# Side-chain replacements in a minibinder against a phage gp6-like head-tail connector protein

Target, the gp6-like protein from Acidobacteriota: MGTVEMTIDDFYSPLDARSELMLDVTCRTLEEDPELKLCEGLRLIEATRTAISRIAPESLDLFESDMLPRMRSILMERFGLSELPSGPVN

Starting binder, 91 residues: MKRIKERLRKLKDRVKRNGVSLSDFFKYVFEREDVSLDQIKLIFATYLFAIAPKFGIDEKLVDRVFEAEDEEELEEVLDEIEETIEESIRR

A model of the two together, with the target as the first chain:
């Protein structure tokens, strides 16, 4: 099991409390929502990337290199998969 | 702010009854008294992006959530979002 909580301040300015809360809520949902389906988790991860592209596009590279792999790993462990669907992301 | 939270709660419940299992996503908004409008907008927009394919929600409509400057403007966007979701459910 990887880190439950991500270090959001390392990726985004302390002044961006909106992103910190949203990312925390996203990670908690991926880890803990008892009814979460795999397809909903994948959509939530992509939705998070989209939201960041709207408010903090300068952080996308760091999100994709560090946060995205962690979020995908959470889903893989949760659903017992060795890999996630990685085709054209819708 | 209480009115916005109530409308969001009703929307989440409606969406859940129609097969979306993101039940905990709004938990922070509903449980906290100190959530700002900007935080609500970001969390709500993220949620909408996640459910948009299922309910036919246009991303341009979601972008209007970011553009809302106060609760009245957000409620106007909510009216359109709710209508879109209800039309999708009727199909």
């Amino acid at each position: 099991m990887g880190t439950v909580e991500m270090t959001i301040d390392d990726f985004y300015s302390p002044l961006d409390a909106r992103s910190e809360l949203m990312l925390d809520v996203t990670c908690r949902t991926l880890e803990e929502d008892p009814e979460l389906k795999l397809c909903e988790g994948l959509r939530l991860i992509e939705a998070t990337r989209t939201a960041i592209s709207r408010i903090a596009p300068e952080s996308l590279d760091l999100f994709e290199s560090d946060m995205l792999p962690r979020m995908r790993s959470i889903l893989m462990e949760r659903f017992g998969l060795s890999e996630l669907p990685s085709g054209p992301v819708n | 702010m209480k009115r916005i939270k109530e409308r969001l709660r009703k929307l989440k419940d409606r969406v859940k009854r129609n097969g979306v299992s993101l039940s905990d996503f709004f938990k922070y908004v509903f449980e906290r008294e100190d959530v700002s409008l900007d935080q609500i907008k970001l969390i709500f927009a993220t949620y909408l992006f996640a459910i948009a394919p299922k309910f036919g929600i246009d991303e341009k409509l979601v972008d209007r959530v970011f553009e809302a400057e106060d609760e009245e403007e957000l409620e106007e966007v909510l009216d359109e979002i709710e209508e879109t979701i209800e039309e999708s459910i009727r199909r």

The site was largely helical. Target L21, M22, V25, L44, A47, A51 and I55 formed a hydrophobic surface, bordered by basic R18 and R54 and by an acidic stretch including D33, E35 and E40. Binder helices 2 and 3 covered the hydrophobic surface, the loop before helix 2 met the acidic stretch, and helix 4 lay against target R54.

All structures and effects on binding were computed, and none was tested by experiment. Each mutant was made from, and compared with, the best design so far.

## 1. S23→T + D34→E + T46→I

This mutant ranked about level with the starting design and was not kept. Binder I46 packed against target M22 and A47, as threonine had. Binder T23 retained the backbone hydrogen bond to target D33 but lost the other hydrogen bond serine had made to it. Binder position 34 stayed off the interface.

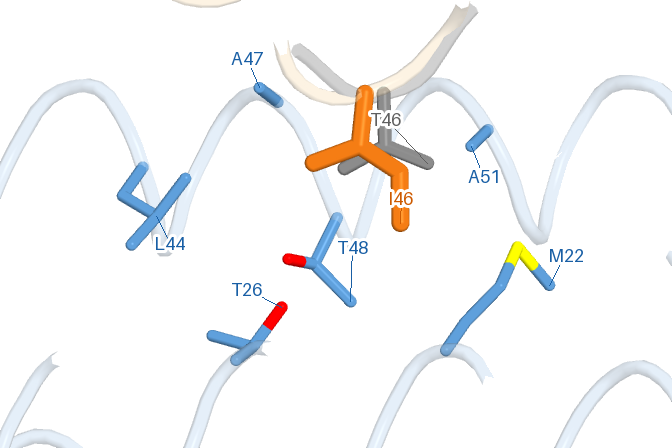
T46→I near target M22 and A47, with the old side chain in gray, the new in orange and target residues in blue. In every panel, a dashed line is a polar contact in that particular model; only those that persist from model to model count as bonds in the text.

## 2. L8→I + F25→V + R32→N

The mutant was predicted to bind more tightly and became the best design so far. Binder F25 had spanned target V25, T26, T29 and L44, whereas valine touched only T29 and L44. Nearby, binder L22 gained contact with target L44, so the smaller side chain may have let the loop settle. Binder positions 8 and 32 made little or no contact, but the gain could not be assigned to one replacement.

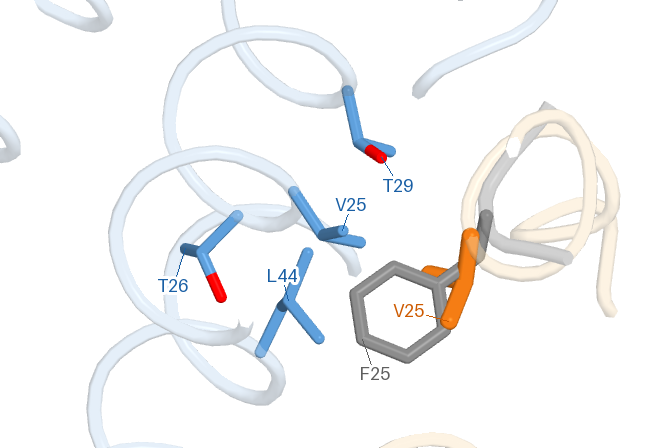
F25→V beside target V25, T26, T29 and L44.

## 3. V20→L + S21→H + L22→V + D63→N

These replacements ranked far lower. Although binder L20 now packed on target E40, H21 lost serine's side-chain hydrogen bond to that residue, and binder V22 no longer reached target L44. Neutral binder N63 made a hydrogen bond to target R54 in place of a salt bridge. Both edges of the interface had probably suffered.

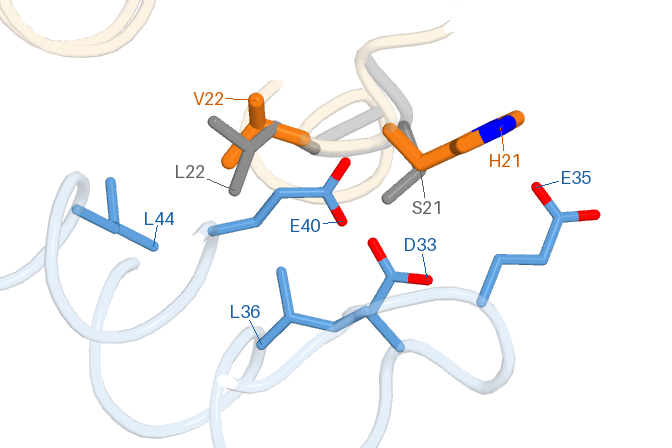
S21→H + L22→V near target E35, E40 and L44.

## 4. K27→E + D38→R + L42→S

Predicted binding was much weaker, and no reliable complex emerged. Binder L42 had packed against target R18, M22 and I55, a surface that small, polar serine would cover poorly. Binder R38 may also have been repelled by target R18. Binder K27 had only grazed target E32.

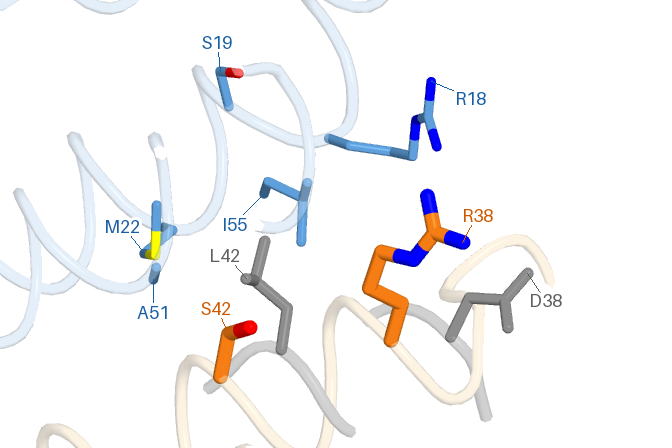
L42→S + D38→R near target R18, M22 and I55.

## 5. V20→I + D24→Q + E59→D

The ranking hardly moved, and the mutant was set aside. Binder Q24 removed a like-charge pairing with target D33 while keeping the backbone hydrogen bond. The shorter binder D59 lost the salt bridge to target R54, and I20 merely brushed target E40 and R43. These effects were either small or offset one another.

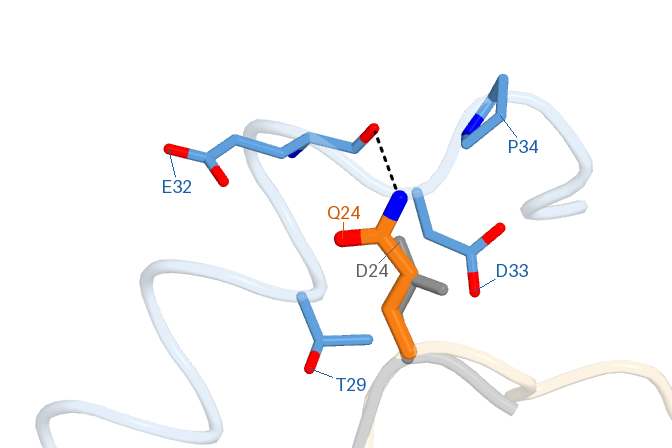
D24→Q beside target E32 and D33.

## 6. Q39→M + L42→F + T46→Y + A50→L

This mutant ranked far lower and could not be placed on the target with confidence. The original residues, all on binder helix 3, had rested on target L21, M22, L44, A47 and their neighbors. Three replacements added considerable bulk, which probably crowded this closely fitted face.

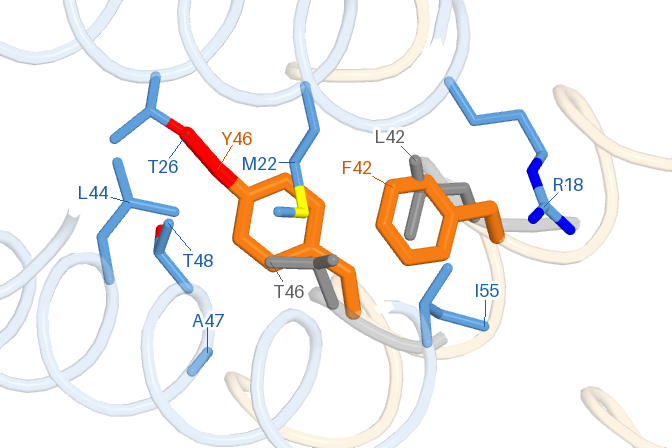
T46→Y + L42→F near target M22, A47 and I55.

## 7. L22→I + L42→V + A50→G + D63→N

Much weaker binding was predicted, and the binder shifted on the target. Binder I22 and G50 both lost contact with target L44, V42 retained only target M22, and N63 gave up the salt bridge to target R54. Shorter or differently branched side chains apparently left the hydrophobic surface underfilled, and glycine may have loosened helix 3.

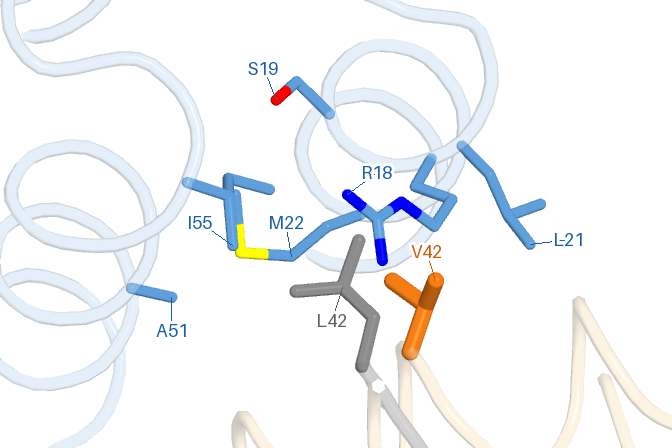
L42→V near target R18, M22 and I55.

## 8. L22→E + D24→I + F66→L

The mutant ranked lower. Binder L22 had packed on target E40 and L44, but glutamate, ill suited to an acidic and a nonpolar neighbor, made no lasting contact. Binder I24 lost the backbone hydrogen bond to target D33. Binder L66 held target R54 and I55 without reaching A51 as phenylalanine had.

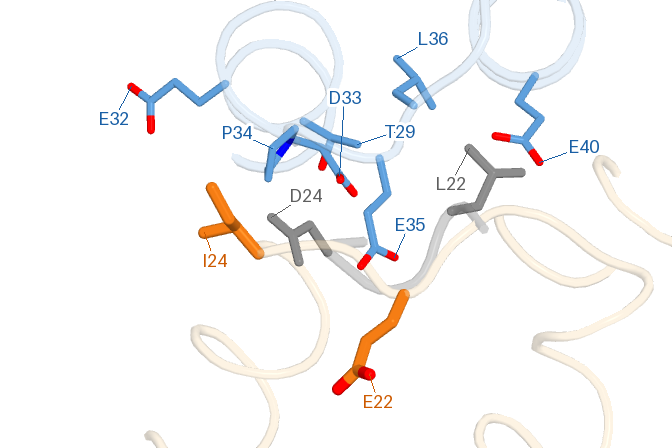
D24→I + L22→E near target D33 and E40.

## 9. S23→T + D38→E + T46→I + R91→N

Predicted to bind more tightly, this mutant became the best design so far. Binder D38 had scarcely reached target R18, whereas the longer glutamate formed a salt bridge with it. Binder I46 kept target M22 but lost A47 and T48, while T23 and N91 made little or no contact. Since S23→T and T46→I had also appeared in the neutral mutant 1, the salt bridge was the likeliest explanation, although the backgrounds differed and D38→E was never tried alone.

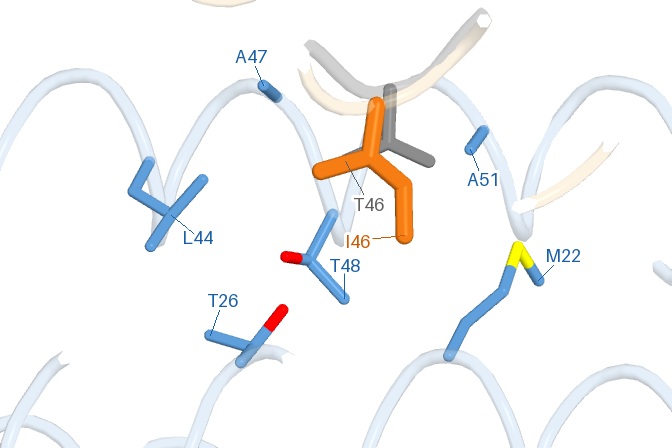
T46→I beside target M22, A47 and T48.

## 10. S21→W + T23→R + Q39→W + I46→W

The ranking fell sharply. The tryptophans made new contacts, with binder W46 spreading over target M22, V25, L44 and A47 and hydrogen bonding to T48. However, the binder moved, serine's hydrogen bonds to target E35 and E40 disappeared, and R23 found no partner. The added bulk seemed to displace the interface.

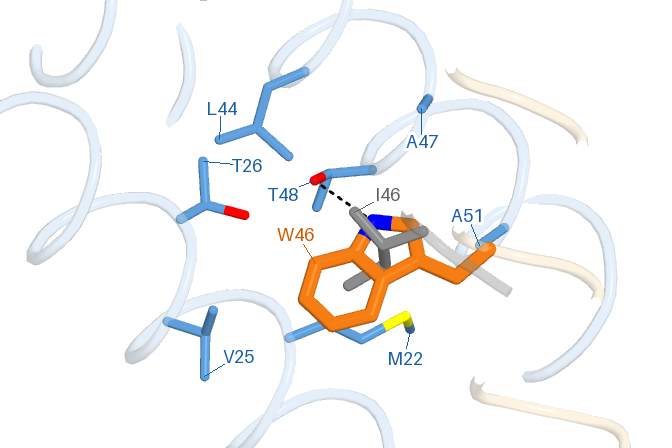
I46→W among target M22, V25, L44 and T48.

## 11. L22→I + L42→G + F66→Y

This combination was predicted to bind far more weakly. Binder L42 had packed on target R18 and M22, but glycine only grazed M22, presumably leaving a gap. Binder I22 again missed target L44, and Y66 lost target A51.

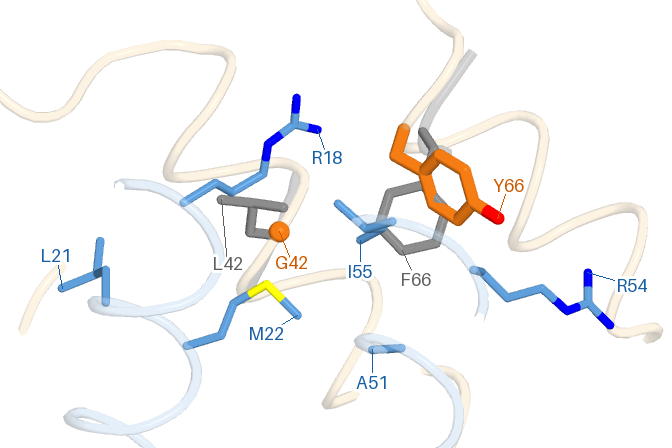
F66→Y + L42→G near target M22, A51 and I55.

## 12. L42→K + I43→K + D63→E

The mutant ranked far lower, with no dependable binding geometry. Binder L42 and I43 had together covered target L21, M22 and V25. Lysines would bring charge onto this nonpolar patch, close to the positive target R18. That seemed a likelier cause than D63→E, which preserved the charge facing target R54.

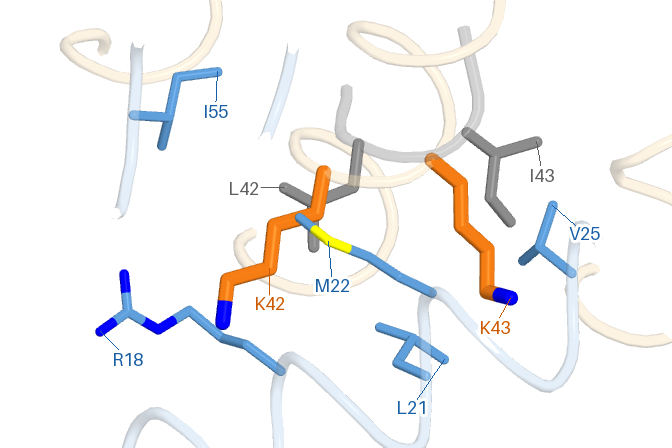
L42→K + I43→K near target R18, L21, M22 and V25.

## 13. S21→T + Y28→V + E59→D + F66→K

A large drop in predicted binding followed. Binder T21 kept the hydrogen bonds to target E40 but lost the one to the backbone of E35, and V28 no longer reached target L21. Binder K66 retained only target I55 and put a positive charge near R54, plausibly an unfavorable pairing. Binder D59 preserved its salt bridge to target R54 this time.

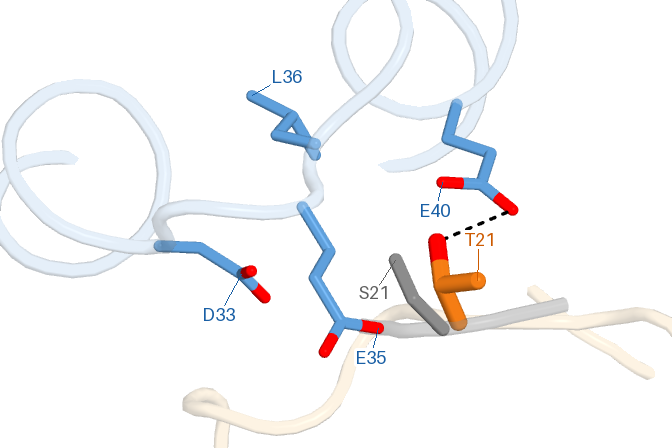
S21→T beside target E35 and E40.

## 14. V20→W + Y28→W + L42→Y + F66→L

This mutant ranked lower despite gaining contacts. Binder W20 packed on target E40 and R43, W28 kept target L21, and Y42 added a hydrogen bond to target R18 and packing on I55. Binder L66 again lost target A51, but the contacts did not clearly explain the decline.

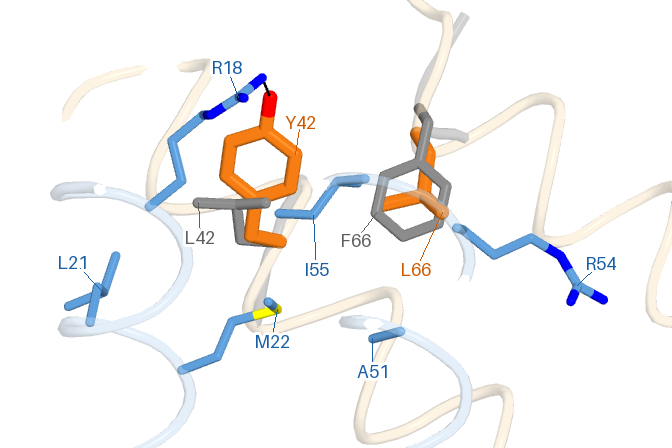
L42→Y + F66→L near target R18, A51 and I55.

## 15. G19→A + V20→A + L42→K + F66→M

The prediction was for much weaker binding, with the binder's position left uncertain. As in mutant 12, lysine replaced the leucine facing target R18 and M22. Alanine may also have strained the loop where binder G19 had made a backbone hydrogen bond to target K37, while M66 removed the ring resting on target A51, R54 and I55.

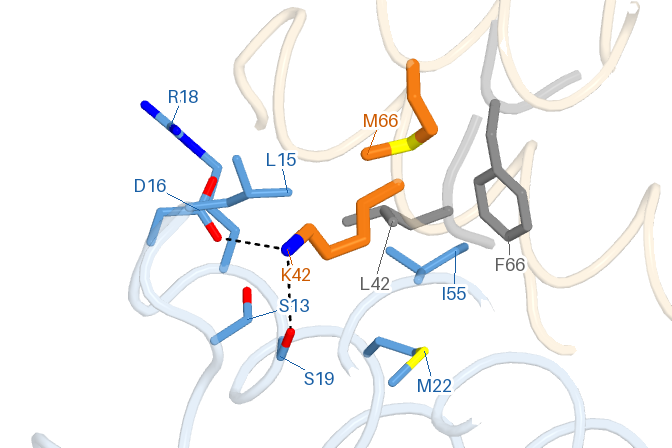
L42→K + F66→M near target R18, M22 and I55.

## 16. S21→D + I46→V + A50→V + E59→Y

These replacements ranked far lower. Binder D21 gained a salt bridge to target K37, but lost serine's hydrogen bonds and placed a negative charge beside target E40. Binder Y59 exchanged the salt bridge to target R54 for packing on T50. Both valines kept hydrophobic contacts, so the disturbed polar contacts were the more evident liability.

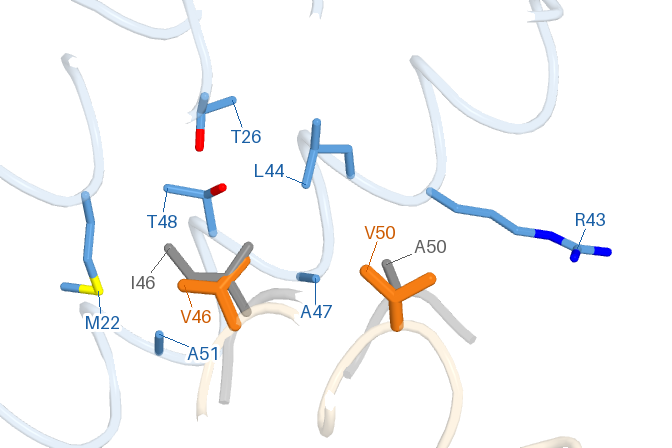
I46→V + A50→V near target M22, L44 and A47.

## 17. K16→A + D24→R + Y28→P

Predicted binding was essentially unchanged, and the mutant was not adopted. Binder A16 lost the salt bridge to target E35, and P28 lost packing on target L21. Binder R24 relieved the like-charge pairing with target D33, formed a salt bridge with E32 and packed on T29, possibly compensating for both losses.

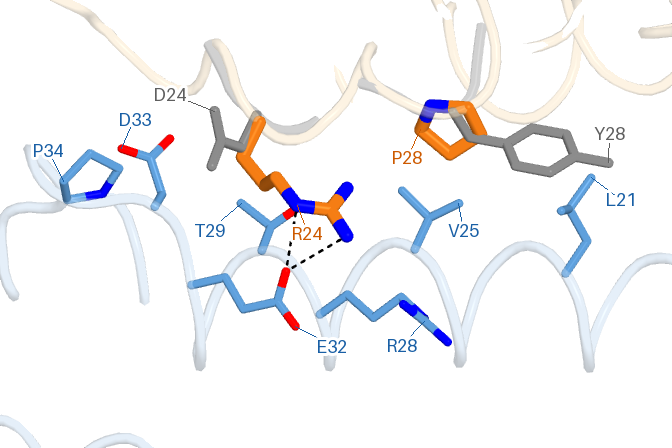
D24→R + Y28→P near target L21, E32 and D33.

## 18. V20→Y + S21→H + L22→W + I43→M

The mutant ranked much lower. Binder H21 lost serine's hydrogen bonds to target E35 and E40, and W22 contacted E40 but not L44. Binder Y20 gained a hydrogen bond to target R43, and M43 added packing on target M22, but these apparently could not make up for the disrupted loop.

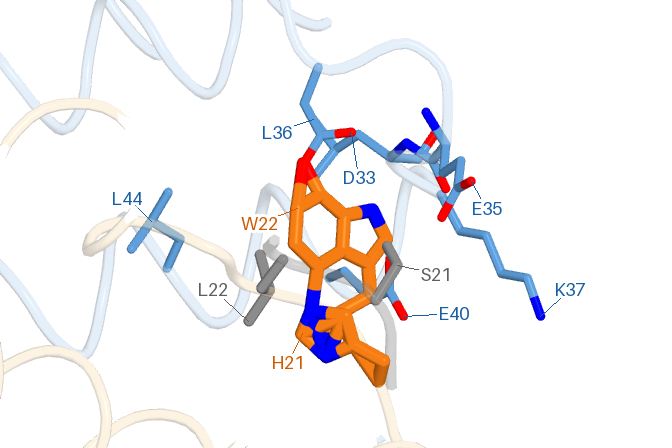
L22→W + S21→H near target E35, E40 and L44.

## The final design and the preferences of the site

Mutant 9 was the best overall. It carried L8→I + S23→T + F25→V + R32→N + D38→E + T46→I + R91→N and ranked far higher than the starting design, with a confidently modeled interface.

Final binder: MKRIKERIRKLKDRVKRNGVSLTDVFKYVFENEDVSLEQIKLIFAIYLFAIAPKFGIDEKLVDRVFEAEDEEELEEVLDEIEETIEESIRN

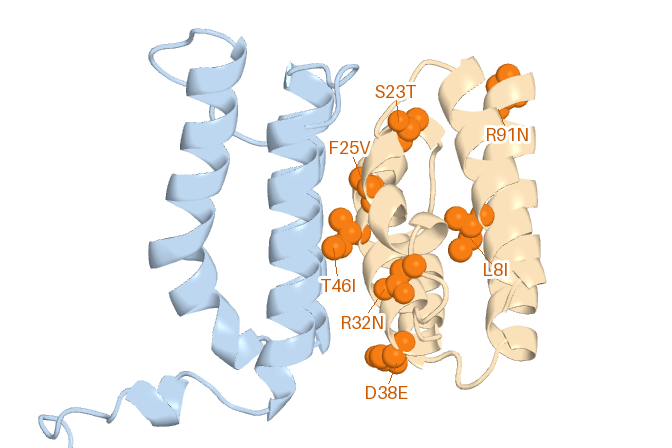
The final complex, with the target in pale blue, the binder in pale orange and side chains that differ from the start as orange spheres.

Because replacements always came in groups, the preferences of individual positions remained inferences. At the center, the predictions favored moderately sized hydrophobic residues: binder L42, I43 and I46 over target L21, M22 and V25, and binder L22, V25 and A50 around target L44. Binder F49 and F66 supplied aromatic rings near target A51. Every mutant that altered L22, L42, A50 or F66 ranked lower.

At the rim, the predictions favored binder S21 hydrogen bonding to target E35 and E40, glutamate at binder position 38 reaching target R18, and acidic residues facing target R54, especially binder D63. Binder position 24 accommodated aspartate, glutamine or arginine, each preserving the backbone hydrogen bond to target D33. The changes they disfavored were added charge on the hydrophobic patch, a shortened side chain at binder position 42, several bulky residues along helix 3, and loss of the serine that anchored the loop.